# Designing a nanobody against HypA

The target is the hydrogenase maturation factor HypA from Hyphomicrobiales.

Target sequence: MHELAIAQAAIELAEQAARGRRVRRVTIEVGEFSGVLPEALSFCFDLAAQGTLLDGAELDLRKISGLARCESCAAEFDVSSELATCACGATCLVYLHGRELNVKSIELFECD

Starting nanobody, numbered sequentially along the chain: EVQLVESGGGLVQAGGSLRLSCVASGIDLYLSLLAWYRQPPGNERDWVATINPIFGLYADSVKGRFTVSRDNAKNTLYLQMNSLEPEDTATYYCWDNHSGIWGQGTLVTVSS

Structure prediction before any mutation:
Amino acid sequence: MHELAIAQAAIELAEQAARGRRVRRVTIEVGEFSGVLPEALSFCFDLAAQGTLLDGAELDLRKISGLARCESCAAEFDVSSELATCACGATCLVYLHGRELNVKSIELFECD
Amino acid sequence: EVQLVESGGGLVQAGGSLRLSCVASGIDLYLSLLAWYRQPPGNERDWVATINPIFGLYADSVKGRFTVSRDNAKNTLYLQMNSLEPEDTATYYCWDNHSGIWGQGTLVTVSS
Repeated sequence: MHELAIAQAAIELAEQAARGRRVRRVTIEVGEFSGVLPEALSFCFDLAAQGTLLDGAELDLRKISGLARCESCAAEFDVSSELATCACGATCLVYLHGRELNVKSIELFECD
Repeated sequence: EVQLVESGGGLVQAGGSLRLSCVASGIDLYLSLLAWYRQPPGNERDWVATINPIFGLYADSVKGRFTVSRDNAKNTLYLQMNSLEPEDTATYYCWDNHSGIWGQGTLVTVSS
């Protein structure tokens, strides 16, 4: 997944929602398994925001930690990758969190 | 030619739910930035939600109660409205950012 395309999509959506007002901050939730590199996304956001209502806006990246549940023993545990193995040895896991990629909110500057 | 047709409006009691549809023609929903707006009786048209292929964003007044989704096979955008309140009474419009085209609107009335 390309961080530039992700940044452009977030900027386009935020700019439409701002309806002519400048954007102060965009908050994006990024899961550990989303495939998104936070530092790369931040760099791409700053670049793509130039000349838009988001120029100079703060990007607030909120990490969502990975959480899995074993289908064999029902244990829930933190994970750092989608290649995890349960302590019981099973590899059939349901990933409850960690794949998020959401624009959570935007904050606008007030205008008269 | 771009055309948007809203449907699904009606009368519902407070606390109820409705699902609005916006059937699109002349655009590909995968390439579109689409929005829902609403116009309460006697008031200005207010932004409700925006969606593109990657993200969705909601006005604070509807966040948690309304969800936008799409069915690309039917080229249709949906607005699921839950926990409706009388203040949600409005004509709801679908809007395409690329073309600037509005739908004709569908009336939602929420009674006490």

All structures and binding effects here are model predictions, and experiments might show something different.

## The margins of the interface

What does L29V+G56S do to the starting nanobody?

The binder's Leu29, in CDR1, has no stable contact with HypA, and Gly56, in CDR2, only grazes the target's Leu13 and Val103. The pair brings a large predicted gain and becomes the working design. Val29 and Ser56 touch no more than their predecessors, but target Leu13 now rests against the binder's Asn52 instead of Leu33. Serine is less flexible than glycine and may steady CDR2, though the contacts hardly explain so large an effect.

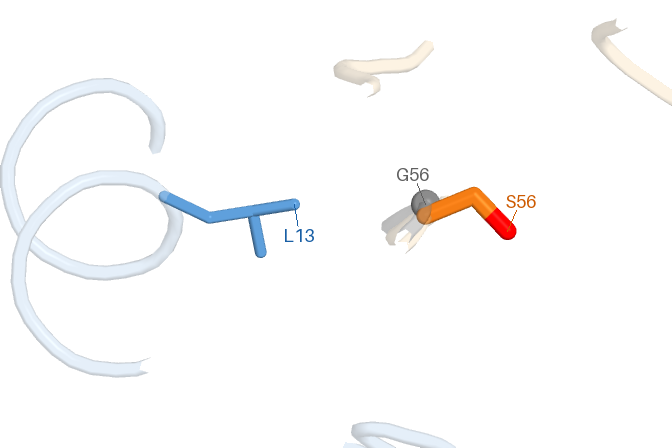
G56S beside target Leu13, with the old side chain in gray, the new one in orange and the target's residues in blue. In every panel, a dashed line is a polar contact in that particular model; the description keeps to bonds found in a majority of the models.

How does the working design respond to Y58E+S99N?

Neither Tyr58 in CDR2 nor Ser99 in CDR3 holds on to the target. The result is a predicted gain, and both replacements are kept. The new side chains also lack lasting contacts. Elsewhere, the binder's Asn52 forms a hydrogen bond to target Glu12, while Thr50 loses its bond to target Gln16. Any benefit is probably indirect and cannot be assigned to either replacement alone.

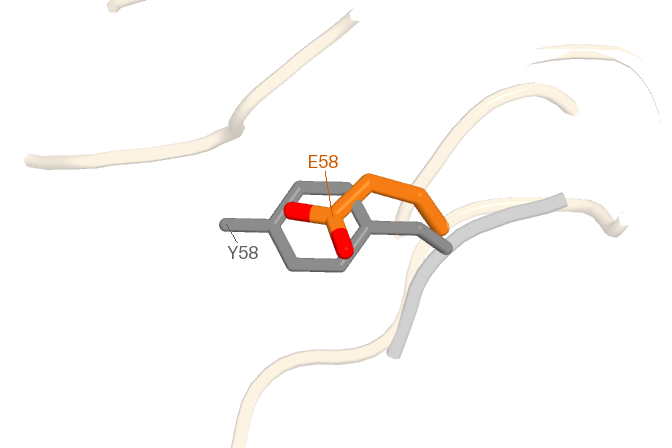
Y58E, with no target residue near enough to be drawn.

## CDR1 and CDR2 along the helix and strand

What comes of L33V+I51T?

The binder's Leu33, in CDR1, lies against Glu12 on the target helix, and Ile51, in CDR2, brushes target Leu13. This design shows a predicted loss and is set aside. Val33 still reaches Glu12, but Thr51 slips away from the target, and the Asn52 hydrogen bond to Glu12 disappears. Smaller side chains here may give Asn52 less support.

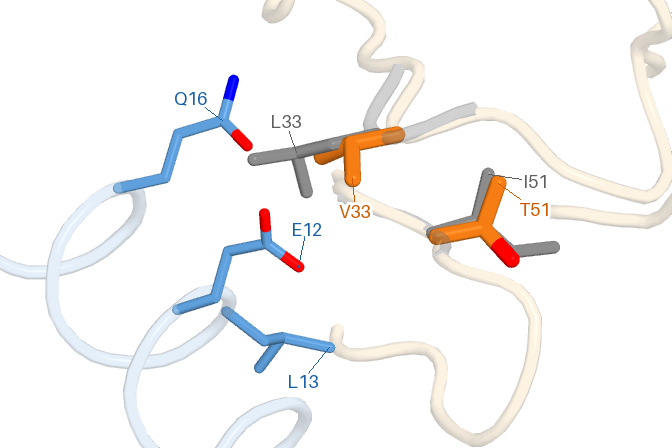
L33V+I51T with target Glu12, Leu13 and Gln16.

What happens with a pair of tyrosines, F55Y+L57Y?

The binder's Phe55 nestles between the target's helix (Ile6, Ala9, Ala10) and strand (Leu101, Asn102, Val103). Nearby, Leu57 covers target Leu13, Val103 and Ile106. A large predicted loss follows, and no reliable binding arrangement emerges. With no new contacts to read, the reason is an inference: Tyr55 would push a hydroxyl into a mostly nonpolar pocket, and Tyr57 may be too bulky.

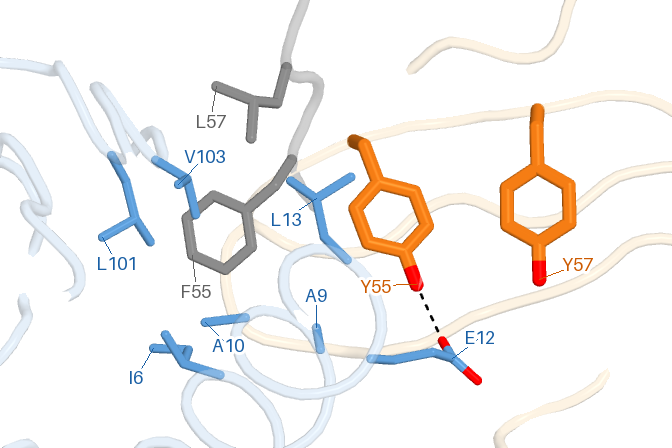
F55Y+L57Y with target Ile6, Ala9, Ala10, Leu13, Leu101 and Val103.

Where does L33A+L57P lead?

These binder leucines meet different parts of the target, Leu33 at Glu12 and Leu57 at Leu13, Val103 and Ile106. Replacing them causes a large predicted loss, leaving the nanobody's placement uncertain. Alanine offers much less surface for packing, and proline restricts the backbone and removes its amide hydrogen. Either could unsettle the binding face.

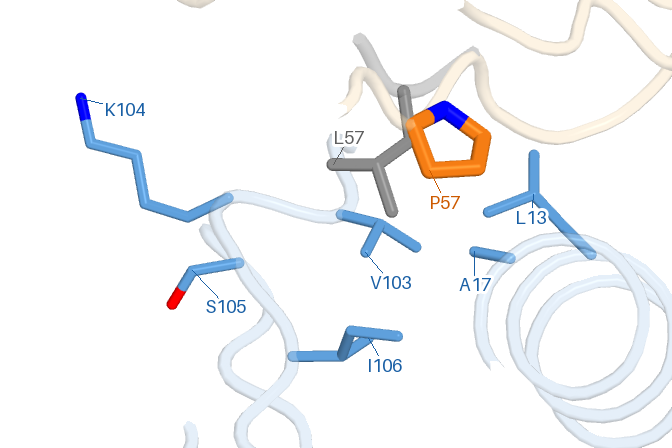
L57P laid onto the earlier design's pose, near target Leu13, Val103 and Ile106.

And what of T50I+L57V?

Thr50, in CDR2, sits against target Leu13 and Gln16, while Leu57 spans Leu13, Val103 and Ile106. Predicted binding is essentially unchanged, so the working design stays. Ile50 extends to target Ala17, and Val57 keeps Leu13 and Ile106 but lets go of Val103. The binder's Trp47 also bonds to the Ala17 backbone, and Phe55 reaches target Ile28. Modest nonpolar changes seem tolerated here, though one might be offsetting the other.

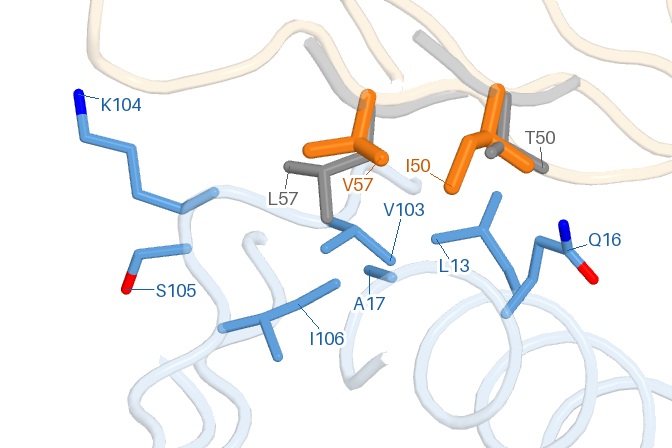
T50I+L57V with target Leu13, Gln16, Ala17, Val103 and Ile106.

How does F55H+S56D fare?

The binder's Phe55 fills the pocket between helix and strand, and Ser56 lightly touches target Leu13 and Val103. The pair produces a large predicted loss, with no dependable model of the complex. Histidine keeps a ring but makes it smaller and more polar, and aspartate puts a charge beside nonpolar side chains. Both probably pay for shedding water without finding a partner in return.

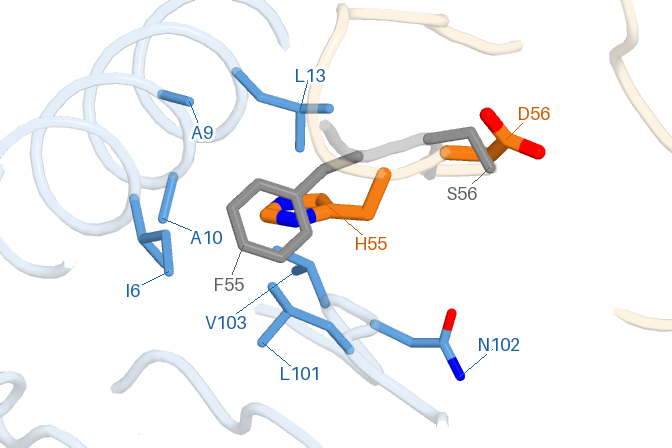
F55H+S56D laid onto the earlier design's pose, among target Ile6, Ala9, Leu13, Leu101 and Val103.

## CDR3 and its surroundings

What is the effect of L31T+N97D?

Leu31, in CDR1, makes no lasting target contact, and Asn97, in CDR3, just reaches target Gln16. Together the replacements yield a predicted gain and join the working design. Thr31 stays off the target, but Asp97 settles against Gln16, and the binder's Thr50 recovers its hydrogen bond to that same residue. A closer polar fit around Gln16 is a plausible reason, although a contribution from Thr31 cannot be excluded.

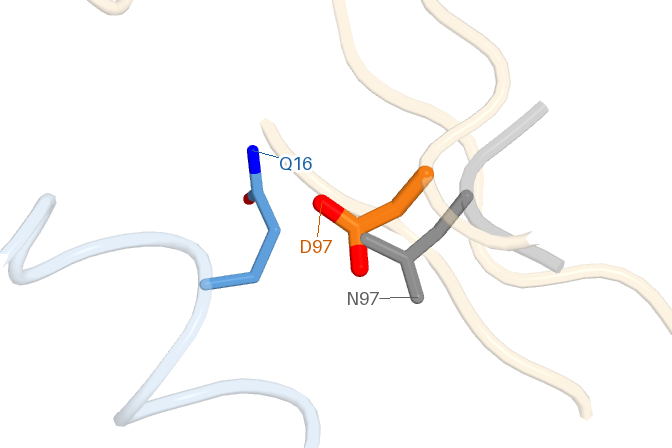
N97D next to target Gln16.

What do two basic side chains, H98R+G100K, change?

The binder's His98 and Gly100 both lie in CDR3 without a stable hold on HypA. There is no appreciable predicted gain or loss, and neither replacement is carried forward. Arg98 does form a salt bridge with target Glu12, while Lys100 finds no partner. An exposed ion pair competes with water and restrains a flexible side chain, which may be why the added contact earns so little.

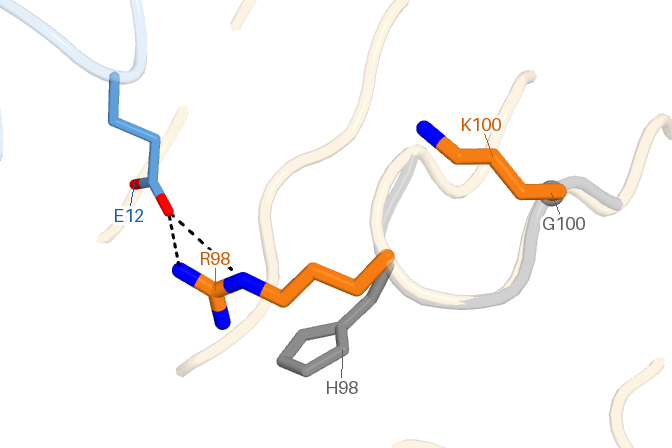
H98R+G100K with target Glu12.

## The tip of CDR2 and its neighbours

What follows from L33H+I54M?

In the working design, Leu33 now touches both Glu12 and Gln16 of the target, and Ile54 rests on Ile6 and Ala9. The answer is a large predicted loss. Met54 adds target Ala5 to its contacts, but His33 keeps only Glu12, and the hydrogen bonds from Thr50 to Gln16 and from Asn52 to Glu12 both vanish. Extra reach along the helix apparently cannot make up for a disturbed polar network.

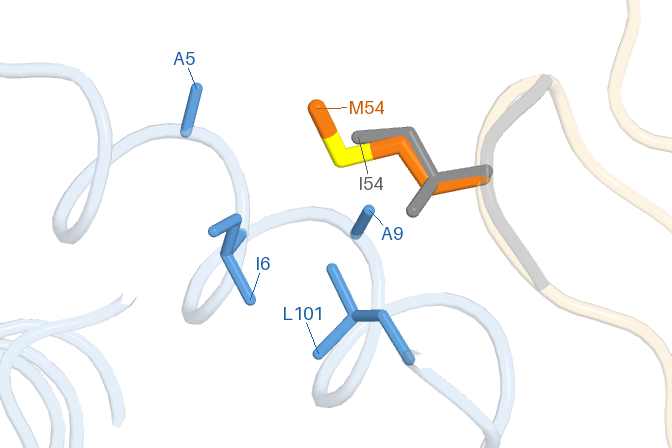
I54M with target Ala5, Ile6, Ala9 and Leu101.

How does L33N+F55M compare with the working design?

The binder's Leu33 leans on target Glu12 and Gln16, and Phe55 joins the target's helix to its strand. Here the predicted loss is large. Asn33 hydrogen-bonds to Glu12, but Asn52 no longer does. Met55 stays in the pocket and picks up Leu13 while giving up Ile6 and Val103. The binder's Ile54 reaches Ala5, yet Leu57 leaves Ile106 and Asp97 leaves Gln16. A flexible methionine may fill this space less well than a flat ring.

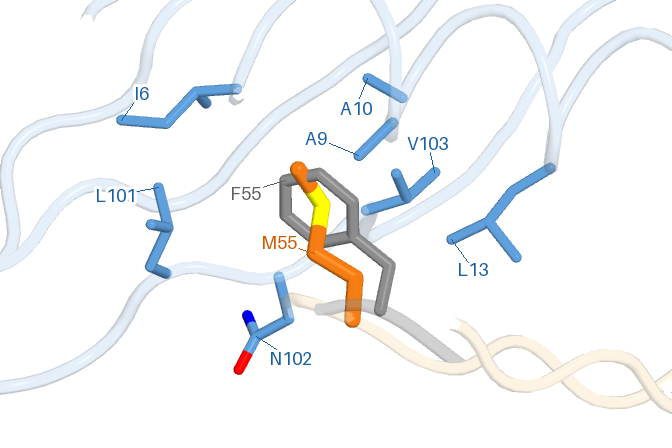
F55M among target Ile6, Ala9, Ala10, Leu13, Leu101, Asn102 and Val103.

What about I51E+F55Y?

The binder's Ile51 skims target Leu13, whereas Phe55 is enclosed by residues including Ile6, Ala10 and Val103. Changing both gives a large predicted loss, and the nanobody cannot be placed with confidence. The tyrosine hydroxyl is again a suspect. So is the glutamate, since this isoleucine usually points into a nanobody's core, where a charge would be costly.

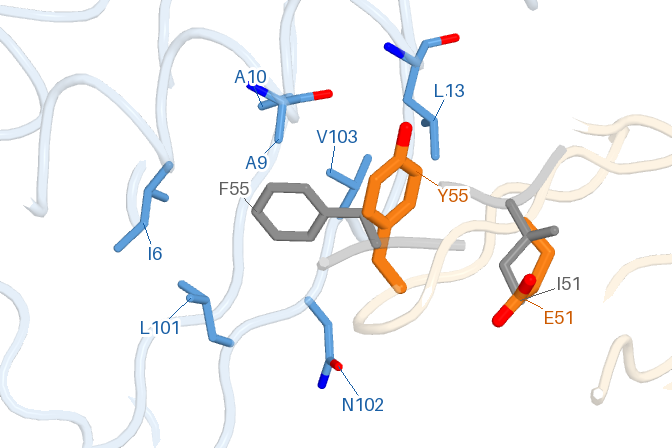
I51E+F55Y laid onto the earlier design's pose, near target Ile6, Ala10, Leu13 and Val103.

What does I54N+F55Y do at the tip of the loop?

The binder's Ile54 and Phe55 share target Ile6 and Ala9, with Phe55 continuing across to the strand. This pair leads to a large predicted loss. The nanobody is modelled in a different position, where Tyr55 lies against target Glu15 and hydrogen-bonds to it, and Asn54 grazes target Gln50. The more polar tip seems to suit the original pocket poorly. Every design with Tyr55 has lost heavily, though each carries a second replacement.

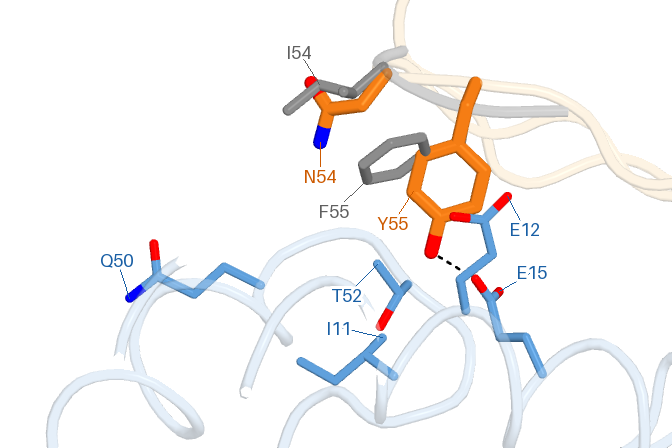
I54N+F55Y, with the old binder laid onto the new pose, near target Ile11, Glu12, Glu15, Gln50 and Thr52.

How does the interface take T50F+I51L?

The binder's Thr50 contacts target Leu13 and hydrogen-bonds to Gln16, and Ile51 has only a glancing contact with Leu13. A large predicted loss results. Phe50 covers Leu13, Gln16 and Ala17 but cannot make the hydrogen bond, and Leu51 still just grazes Leu13. Framework Tyr37 loses both its bond to Gln16 and its contact with target Arg19, and Asp97 parts from Gln16. Since Ile50 was tolerated earlier, the ring's bulk is a likelier problem than its nonpolar character.

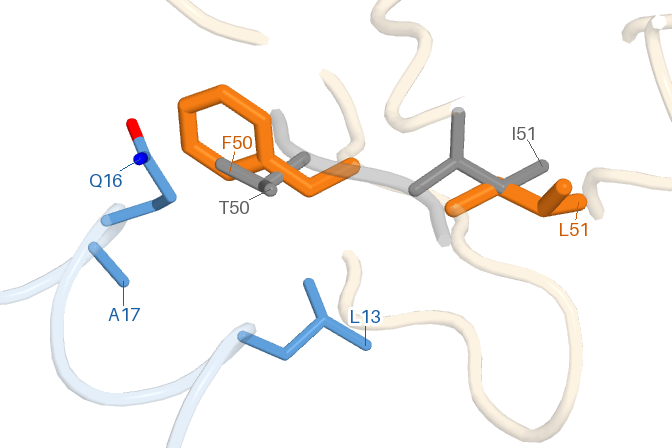
T50F+I51L with target Leu13, Gln16 and Ala17.

What is the outcome of L33P+S56R?

The binder's Leu33 meets target Glu12 and Gln16, and Ser56 sits at the edge of Leu13 and Val103. This design suffers a large predicted loss and has no trustworthy bound structure. Proline may distort the end of CDR1, and a long, charged arginine may be hard to accommodate where glycine and serine fit.

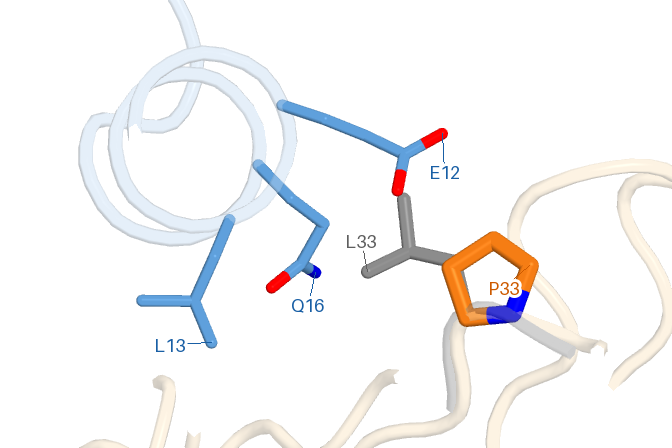
L33P laid onto the earlier design's pose, beside target Glu12, Leu13 and Gln16.

What happens with I51T+I54Y?

Of these binder isoleucines, Ile51 brushes target Leu13 and Ile54 lies on Ile6 and Ala9. The combination registers a predicted loss. Thr51 keeps a faint contact with Leu13, and Tyr54 extends to target Ala5. However, the Thr50 and Asn52 side-chain hydrogen bonds to Gln16 and Glu12 are gone, as is Tyr37's contact with Arg19. As with Met54, a larger residue may shift the loop, but Thr51 also appeared in an earlier predicted loss and could be responsible.

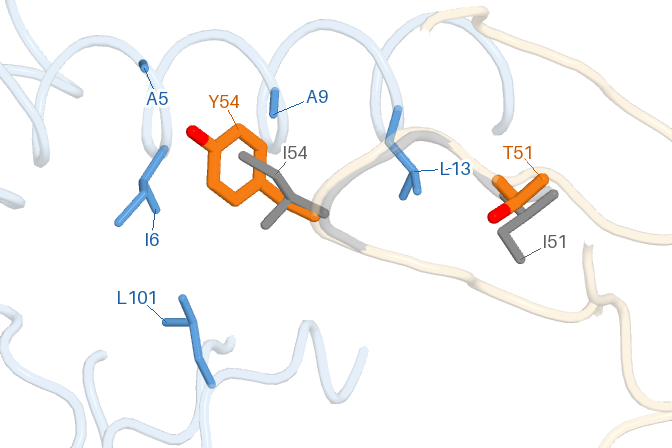
I51T+I54Y with target Ala5, Ile6, Ala9, Leu13 and Leu101.

What does A35V+F55I bring?

Ala35, at the end of CDR1, is only just in touch with target Gln16, while Phe55 occupies the pocket between helix and strand. It brings a large predicted loss, and how the nanobody would sit is unclear. Isoleucine is nonpolar but shorter and branched near the backbone, so it probably cannot reproduce the ring's fit. Valine may also crowd the region around Gln16.

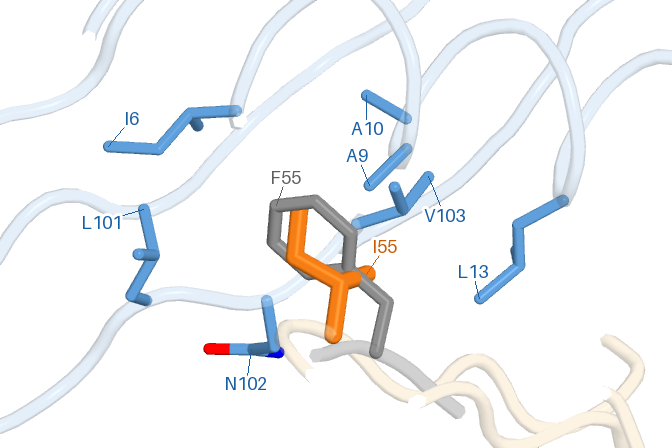
F55I with target Ile6, Ala9, Ala10, Leu13, Leu101, Asn102 and Val103.

## The whole interface

The best design carries L29V+L31T+G56S+Y58E+N97D+S99N. It shows a large predicted gain over the starting nanobody, and its interface is modelled with confidence.

Final sequence: EVQLVESGGGLVQAGGSLRLSCVASGIDVYTSLLAWYRQPPGNERDWVATINPIFSLEADSVKGRFTVSRDNAKNTLYLQMNSLEPEDTATYYCWDDHNGIWGQGTLVTVSS

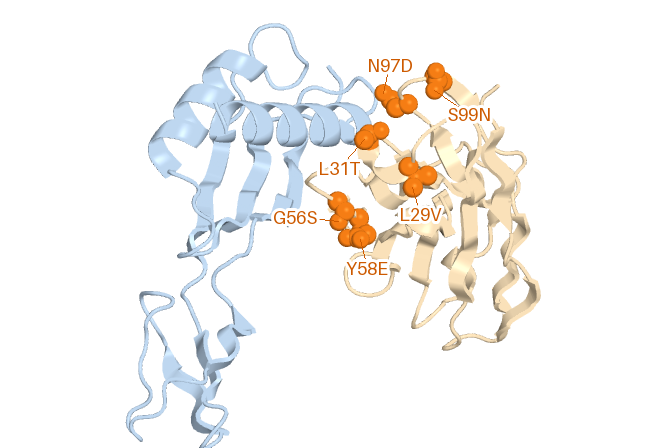
The final complex, with the target in pale blue, the binder in pale orange and the side chains that differ from the start as orange spheres.

## What HypA wants from a binder

The predictions favor a nonpolar CDR2 tip set between the target's helix and strand. The binder's Phe55 is its centre, flanked by Ile54 on target Ile6 and Ala9 and by Leu57 on Leu13, Val103 and Ile106. Every design that replaces Phe55 shows a large predicted loss. Position 57 appears to suit a medium-sized aliphatic residue, and position 56 a small one such as serine.

Further along the helix, they favor polar partners. Target Gln16 takes hydrogen bonds from the binder's Tyr37 and Thr50, with Leu33 and Asp97 alongside, while Asn52 bonds to Glu12 and the Ala9 backbone. At the edges, framework Trp47 covers target Ala17 and Arg19, and Lys63 bonds to the backbone of target Lys104.

The predictions argue against polarity at the CDR2 tip, a ring at position 50, charge at 51 or 56, proline at 33 or 57, and replacing Leu33 or Ile51 in general. Because all replacements came in pairs, these attributions are inferences. The predicted gains come from changes at the margins that leave the central side chains in place.